An arginine projects from a helix of a halobacterial output domain-containing protein, from an unclassified member of the Halobacteriales, on a face otherwise rich in acidic residues. That face is the target for a nanobody, edited here one variant at a time. All structures and outcomes are computed, and none has been confirmed by experiment.

The target sequence: MSQSTTIRMSEFDVEGTEPLSRTIYGAVAEAKGVDPLDLAPLAQVIDCDSLDKFVAQSSDNVTFSIQFEYAGCRVTITETEISIDPKEDS

The starting nanobody: QVKLEESGGGLVQAGGSLRLSCAASGSISSVSSMGWFRQAPGKEREFVADIFLRGGSPYYADSVKGRFTIYRDNYKNTVYLQMNSLKPEDTAVYYCNAKNYSRGLNYWGQGTQVTVSS

This is the structural model for those sequences.
């Protein structure tokens, strides 16, 4: 049930400008096994437009790691991948 | 491998409607979402709409909200895009897209032309 997912940016940026919010929604819903409608809006956690622009406009000279918690998962975004790590309750 | 076949494109007057279809076949058990992108001449391919097959939750680009509706047929692994109130700006090649997030898969159709005359 709690399974980490790693998504390579090159696999989703092949043909253009896909919103990262859809990728994050889809990956988190799959990791938790839930309907995306059951997830809180990602916009309550992070500005999706600003995130998309930052990642899309970053040059080869920029390395970054953006981490936030969303829907019980740790989301990590780097220049090369998106990682979804479900958190476990104790 | 997943194979996507689009149909339903054509020429239509501004204000008119079209319905696009995308039939998925092959190793489709792992497809997580299906959707549509479009590319006008001289422009980048842009997102239009998608739907998650687990849960059926559609999402739309702002430019098409209220005019386009994406939905699926559970029996045929087919996704539809109902396009209403068409504008000349909607003229593009429309590409079907299917994804599997846990397997990192991203499949594309060959495209179907939509032309909206003024």
């Amino acid at each position: 049930m709690s399974q980490s997912t790693t998504i390579r940016m090159s696999e989703f940026d092949v043909e253009g400008t896909e919103p990262l919010s859809r990728t994050i929604y889809g990956a988190v819903a799959e990791a938790k096994g839930v309907d995306p409608l059951d997830l809180a809006p990602l916009a309550q956690v992070i500005d999706c437009d600003s995130l998309d622009k930052f990642v899309a406009q970053s040059s080869d000279n920029v390395t970054f790691s953006i981490q936030f918690e969303y829907a019980g998962c740790r989301v990590t975004i780097t220049e090369t991948e998106i990682s979804i790590d479900p958190k476990e309750d104790s | 491998q997943v194979k996507l076949e689009e149909s339903g494109g054509g020429l239509v007057q501004a204000g008119g409607s079209l319905r696009l279809s995308c039939a998925a076949s092959g190793s489709i058990s792992s497809v997580s979402s299906m959707g549509w992108f479009r590319q006008a001449p001289g422009k980048e391919r842009e997102f239009v709409a998608d739907i998650f097959l687990r849960g059926g939750s559609p999402y739309y680009a702002d430019s098409v909200k209220g005019r386009f509706t994406i939905y699926r047929d559970n029996y045929k692994n087919t996704v539809y895009l109902q396009m209403n109130s068409l504008k000349p700006e909607d003229t593009a090649v429309y590409y079907c897209n299917a994804k599997n997030y846990s397997r990192g898969l991203n499949y594309w159709g060959q495209g179907t032309q939509v032309t909206v005359s003024s």

Residues are numbered sequentially along each chain, without an antibody numbering scheme. Every edit is to the nanobody, and each variant is built on and compared with the current lead, initially the starting design.

Lys99, in CDR3, rests against the target's Phe12 and forms a salt bridge with Glu18. Would Lys99Pro make predicted binding worse or better? Far worse. The model finds no convincing way to dock this variant. Proline removes the positive charge and constrains the backbone at the base of the loop, and either could matter.

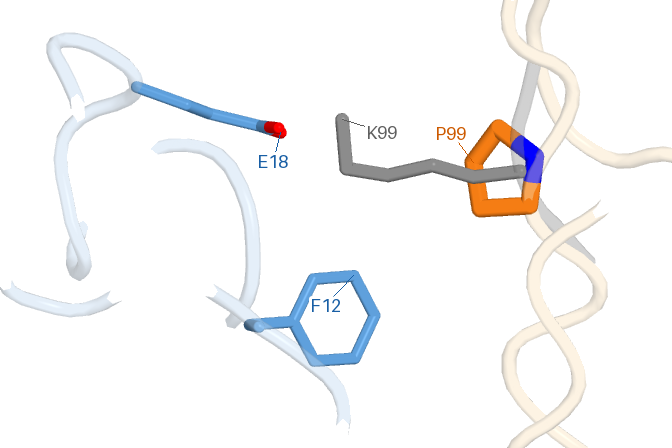
Lys99Pro beside the target's Phe12 and Glu18, with the old side chain in gray, the new one in orange and target residues in blue. The close-ups each come from a single predicted structure, whose polar contacts are dashed; the text goes by what most predictions agree on, which may be fewer bonds.

Tyr101, also in CDR3, lies across the target's Ile7, Phe12, Thr23, Gly26, Ala27 and Glu30. Does Tyr101Arg leave modelled binding stronger or weaker than the current lead's? Much weaker, with no reliable pose. Arginine might seem a match for an acidic target, but this patch is largely nonpolar and probably suits a flat ring better than a flexible, charged chain.

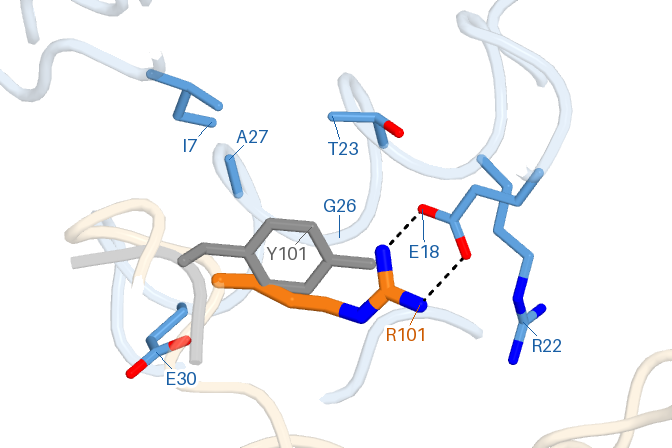
Tyr101Arg with the target's Ile7, Glu18, Arg22, Thr23, Gly26, Ala27 and Glu30.

Gly55, in CDR2, only grazes the target's Asp35. Would Gly55Arg be worth keeping? No, predicted binding declines. The complex becomes uncertain, so there is no evidence of a new salt bridge. The loop may depend on a backbone shape that glycine adopts easily.

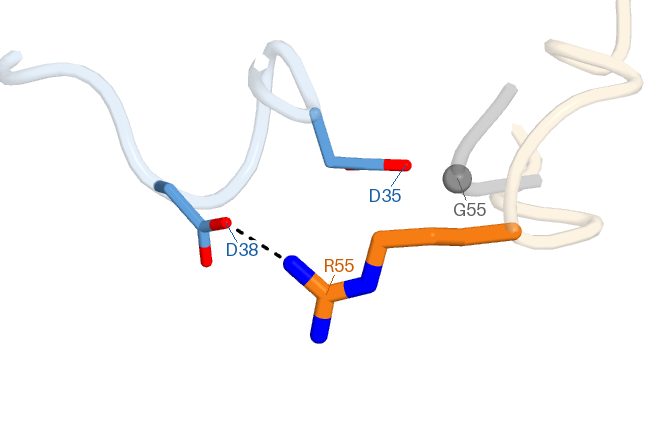
Gly55Arg near the target's Asp35 and Asp38.

Would Tyr101Gln, placing a neutral amide where the ring covers the target's helix and Phe12, hurt or help in the prediction? It hurts badly, and no trustworthy pose emerges. Since an uncharged replacement also fares poorly, the missing ring looks like the shared problem.

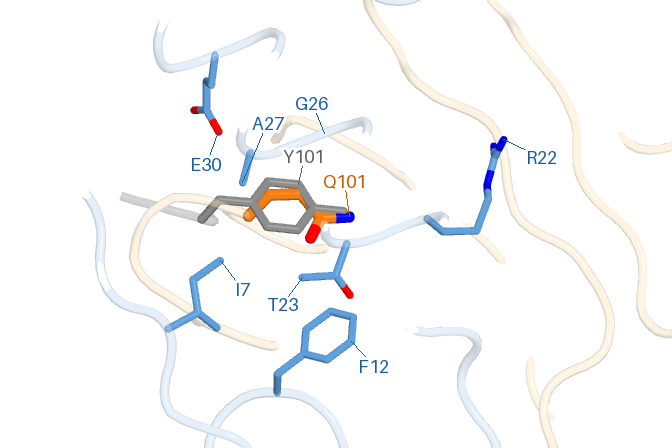
Tyr101Gln with the target's Ile7, Phe12, Arg22, Thr23, Gly26, Ala27 and Glu30.

Tyr59 in CDR2 leans on the target's Arg22, while Asn100 in CDR3 brushes Glu30. Does Tyr59Phe/Asn100Asp come out ahead of the current lead or behind it? Behind, in predicted binding. Phe59 still meets Arg22, but Asp100 has no steady partner. The binder's Ser102 also loses its hydrogen bonds to Glu30, and its Phe47 loses contact with the target's Pro19. Repulsion between Asp100 and Glu30 is plausible, though the two edits cannot be judged separately.

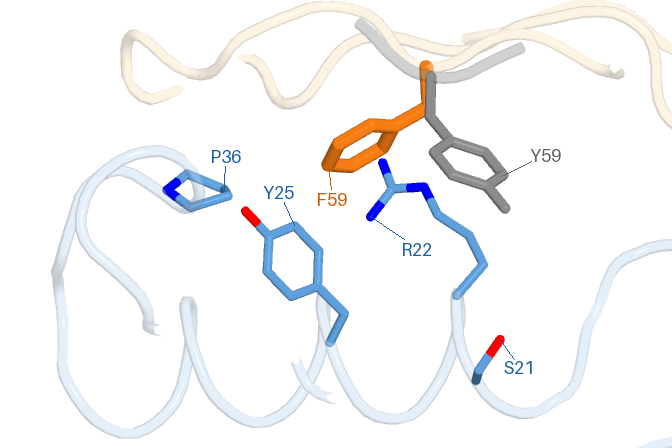
Tyr59Phe with the target's Ser21, Arg22, Tyr25 and Pro36.

Ser102, in CDR3, sits against the target's Glu30 and hydrogen-bonds to it through both backbone and side chain. Is Ser102Met an edit to keep? No, binding is predicted to fall, and the docking is unresolved. Methionine cannot make the hydroxyl's bond, and its length may be awkward so close to the helix.

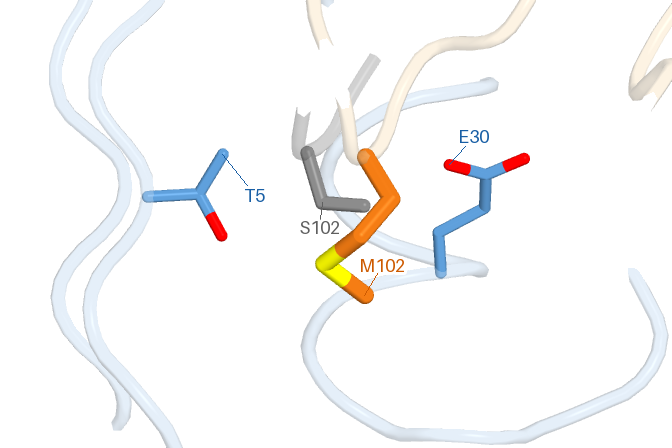
Ser102Met near the target's Thr5 and Glu30.

Asn106, late in CDR3, hydrogen-bonds to the backbone of the target's Glu11. Would Asn106Asp weaken or strengthen modelled binding? It weakens it greatly, leaving no dependable pose. The shape hardly changes, so the likely trouble is a negative charge beside an acidic stretch of the target.

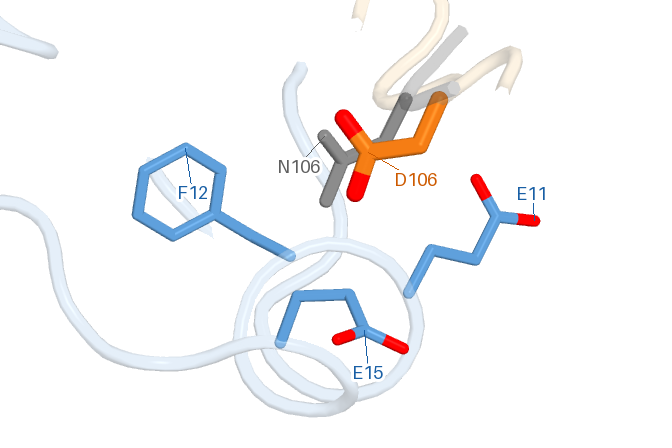
Asn106Asp with the target's Glu11, Phe12 and Glu15.

Asn100 makes only that glancing contact with the target's Glu30. Is predicted binding better or worse with Asn100Gly? Far worse, and the model cannot settle on a complex. So slight a contact does not explain the loss. Perhaps glycine loosens the loop that positions the neighboring Lys99 and Tyr101.

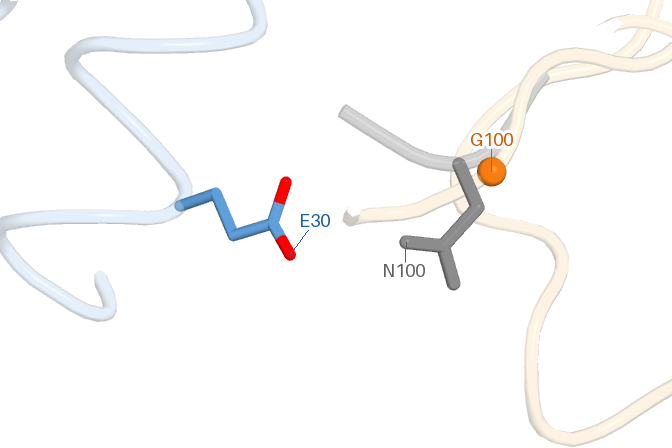
Asn100Gly, laid onto the earlier design's pose, near the target's Glu30.

Asp50, at the start of CDR2, forms a salt bridge with the target's Arg22. Would Asp50Tyr earn its place? No, predicted binding drops steeply, with no credible pose. The edit removes a charge and adds a large ring at once, and this variant alone cannot say which matters.

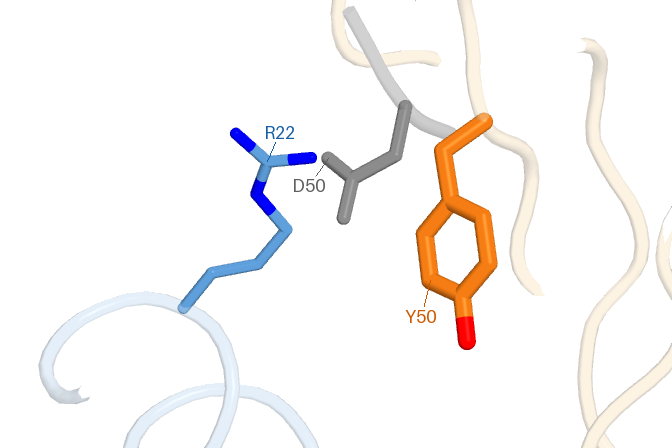
Asp50Tyr beside the target's Arg22.

Back at Gly55, on the fringe of the target's Asp35, would Gly55Thr be expected to bind worse or better? Worse, again without a clear docking. Two quite different side chains have now lost to glycine, which suggests the loop needs its flexibility or its lack of bulk.

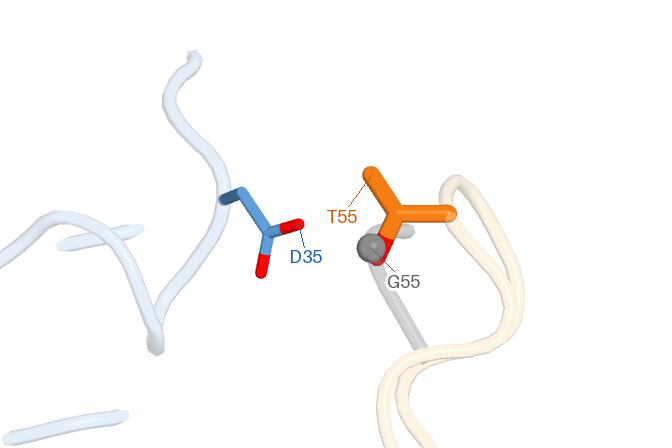
Gly55Thr near the target's Asp35.

How does Tyr101Asn, a short amide in place of the ring spanning the target's Ile7, Phe12 and helix, compare with the current lead? Its predicted binding is far poorer and its placement uncertain. Like arginine and glutamine, asparagine presumably cannot cover this broad patch.

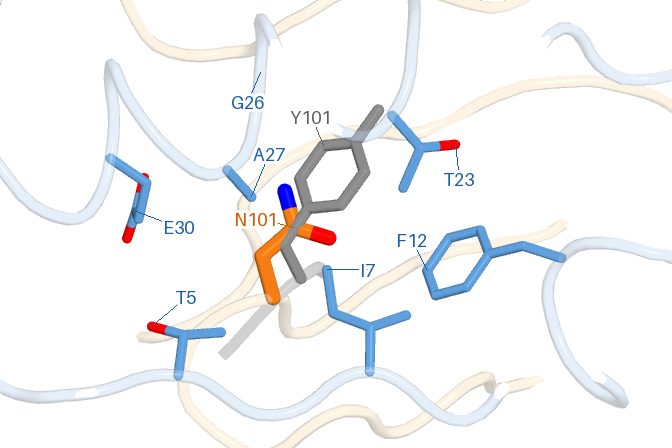
Tyr101Asn with the target's Thr5, Ile7, Phe12, Thr23, Gly26, Ala27 and Glu30.

Asp50Thr puts a small neutral residue in place of the salt-bridge partner of the target's Arg22. Is it worth adopting? Not especially; predicted binding barely changes, and the current lead stays. Thr50 only skims the target's Glu18 and Arg22. The binder's Lys99 loses its salt bridge to Glu18 and Phe47 leaves Pro19, but Tyr101 now packs against and hydrogen-bonds to Glu18, and the binder's Ser32 presses on Glu30. The charge at position 50 appears dispensable, so tyrosine's problem was more likely its size.

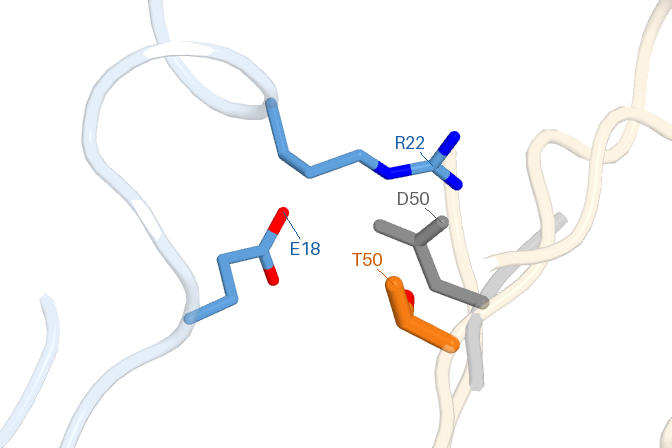
Asp50Thr with the target's Glu18 and Arg22.

Pro58, in CDR2, scarcely reaches the target's Arg22. Would Pro58Ala lower or raise predicted binding? It lowers it, and the pose becomes doubtful. Direct contacts offer little explanation, though proline's rigidity may help hold the adjacent Tyr59 in place.

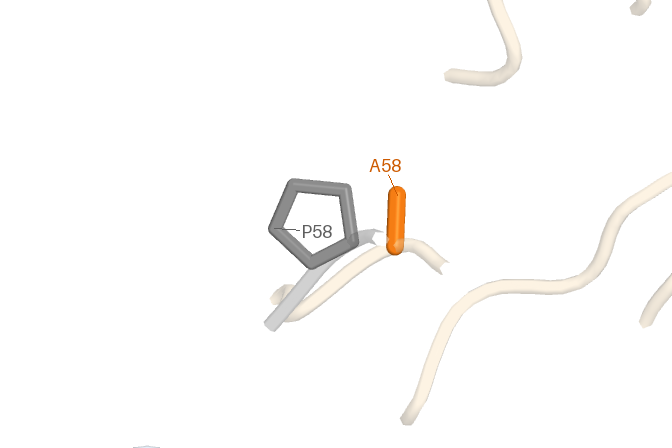
Pro58Ala, with no target residue close enough to be drawn.

Tyr59Trp enlarges the ring that rests on the target's Arg22. Does it leave the nanobody better or worse off? Worse, by the prediction, with no well-defined complex. Tryptophan often stacks well on arginine, but its double ring may not fit here.

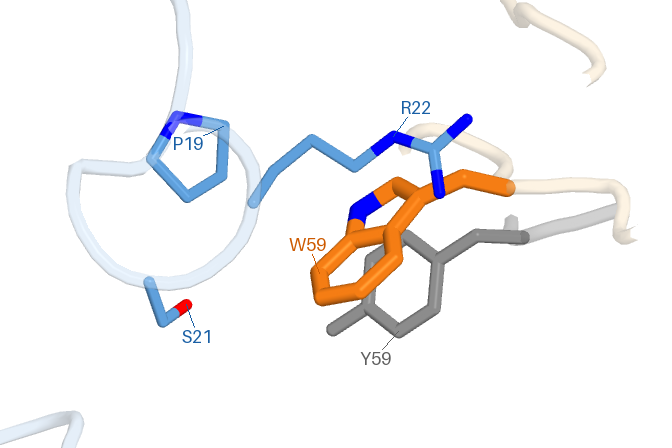
Tyr59Trp with the target's Pro19, Ser21 and Arg22.

Should Lys99Phe be kept, with an aromatic ring replacing the lysine that touches the target's Phe12 and pairs with Glu18? No, computed binding declines sharply and no firm pose appears. Both proline and phenylalanine lack lysine's charge and flexible reach. Asp50Thr lost the salt bridge at little cost, however, so that bond alone may not be the explanation.

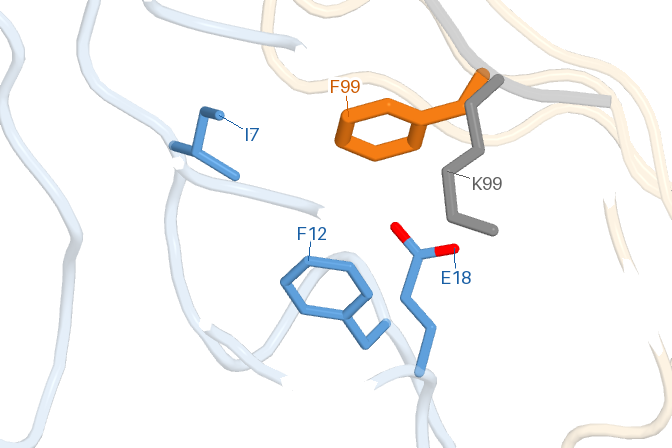
Lys99Phe with the target's Ile7, Phe12 and Glu18.

Ser102 hydrogen-bonds to the target's Glu30, and Asn106 to the backbone of Glu11. Would Ser102Gly/Asn106Phe make modelled binding worse or better? Better, and this variant becomes the current lead. Gly102 only brushes the target's Thr5 and Glu30. Phe106 packs against Ile7, Glu11 and Phe12, and its backbone hydrogen-bonds to Glu11. The binder's Lys99 leaves Phe12, while Asp50 now packs against Arg22. Covering nonpolar surface with a ring is a plausible source of the gain, but neither edit was tried alone. Serine's bonds seem expendable in this pairing, which points toward bulk as methionine's problem.

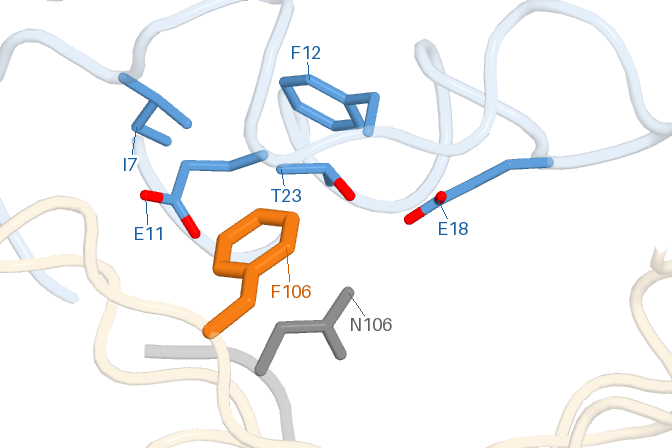
Asn106Phe with the target's Ile7, Glu11, Phe12, Glu18 and Thr23.

Phe52, in CDR2, nestles among the target's Arg22, Tyr25, Gly26 and Pro36. Does Phe52Tyr fall short of the current lead or surpass it? It surpasses it in predicted binding and is carried forward. The ring keeps all four contacts and adds hydrogen bonds to the side chain and backbone of Arg22. The binder's Gly102 gains a backbone bond to Glu30, although Asp50 loses its packing on Arg22. The hydroxyl probably helps by finding polar partners without disturbing the ring's fit.

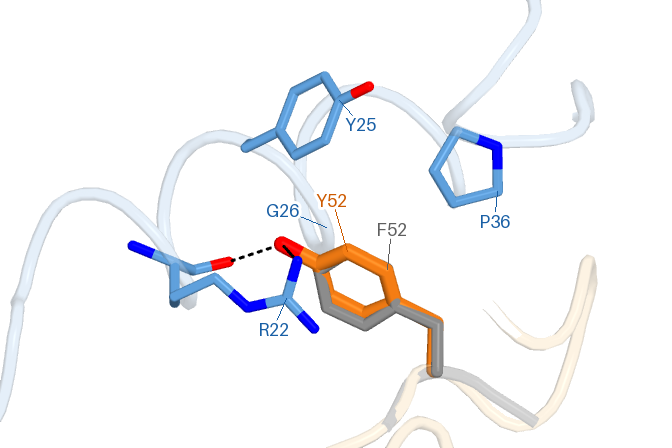
Phe52Tyr with the target's Arg22, Tyr25, Gly26 and Pro36.

Arg54, in CDR2, lies along the target's Val34 and Asp35 and hydrogen-bonds to the backbone of Gly33. Would Arg54Trp be worth keeping? Yes, predicted binding improves, making this the current lead. Trp54 packs against the target's Gly26, Ala29, Glu30 and Pro36 and hydrogen-bonds to the backbone of Val34. The binder's Gly56 gains a backbone bond to Asp35 and Asp50 packs against Arg22 again, while Gly102 loses its bond to Glu30. The small glycine and alanine side of the helix likely leaves room for a broad ring, whose NH can still donate a hydrogen bond.

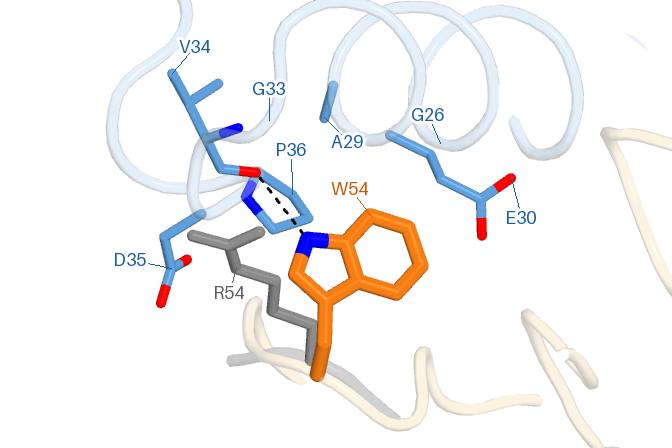
Arg54Trp with the target's Gly26, Ala29, Glu30, Gly33, Val34, Asp35 and Pro36.

The best design overall carries Phe52Tyr/Arg54Trp/Ser102Gly/Asn106Phe. It is predicted to bind far better than the starting nanobody, with a confidently modelled interface.

Its sequence: QVKLEESGGGLVQAGGSLRLSCAASGSISSVSSMGWFRQAPGKEREFVADIYLWGGSPYYADSVKGRFTIYRDNYKNTVYLQMNSLKPEDTAVYYCNAKNYGRGLFYWGQGTQVTVSS

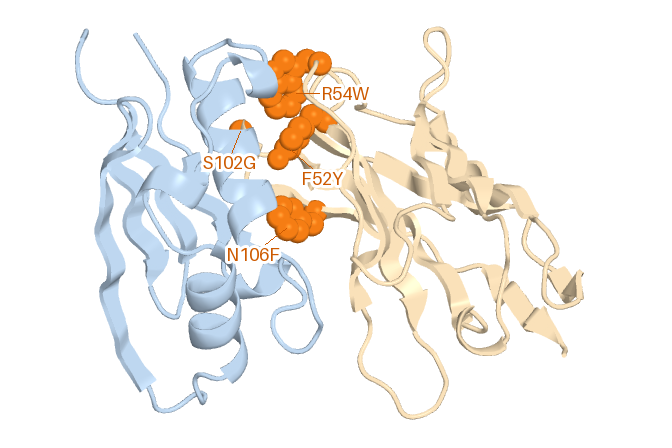
The final complex, with the target in pale blue, the binder in pale orange and the side chains that differ from the start as orange spheres.

For this target, the predictions favor aromatic rings over the exposed helix and its nonpolar surroundings. The binder's Tyr101 covers the target's Thr23, Gly26, Ala27 and Glu30, and Phe106, which arrived together with Gly102, covers Ile7 and Phe12. Tyr52 and Trp54 flank the target's Gly26 and Pro36, each combining packing with hydrogen bonds to the target's backbone.

Around the target's Arg22, the models favor tyrosines at binder positions 52 and 59 and a small residue, aspartate or threonine, at 50. They favor lysine at 99, facing the target's Glu18. The binder's framework contributes too, with Phe37 on Glu18, Phe47 on Pro19 and Arg45 paired with Asp13, although its Glu44 remains close to the like-charged Glu15.

The predictions argue against polar substitutes for Tyr101, a negative charge at 106, and added bulk at 50, 59 or 102. They also favor leaving the binder's Gly55, Pro58 and Asn100 alone, since these residues make little contact with the target yet may shape the loops that do.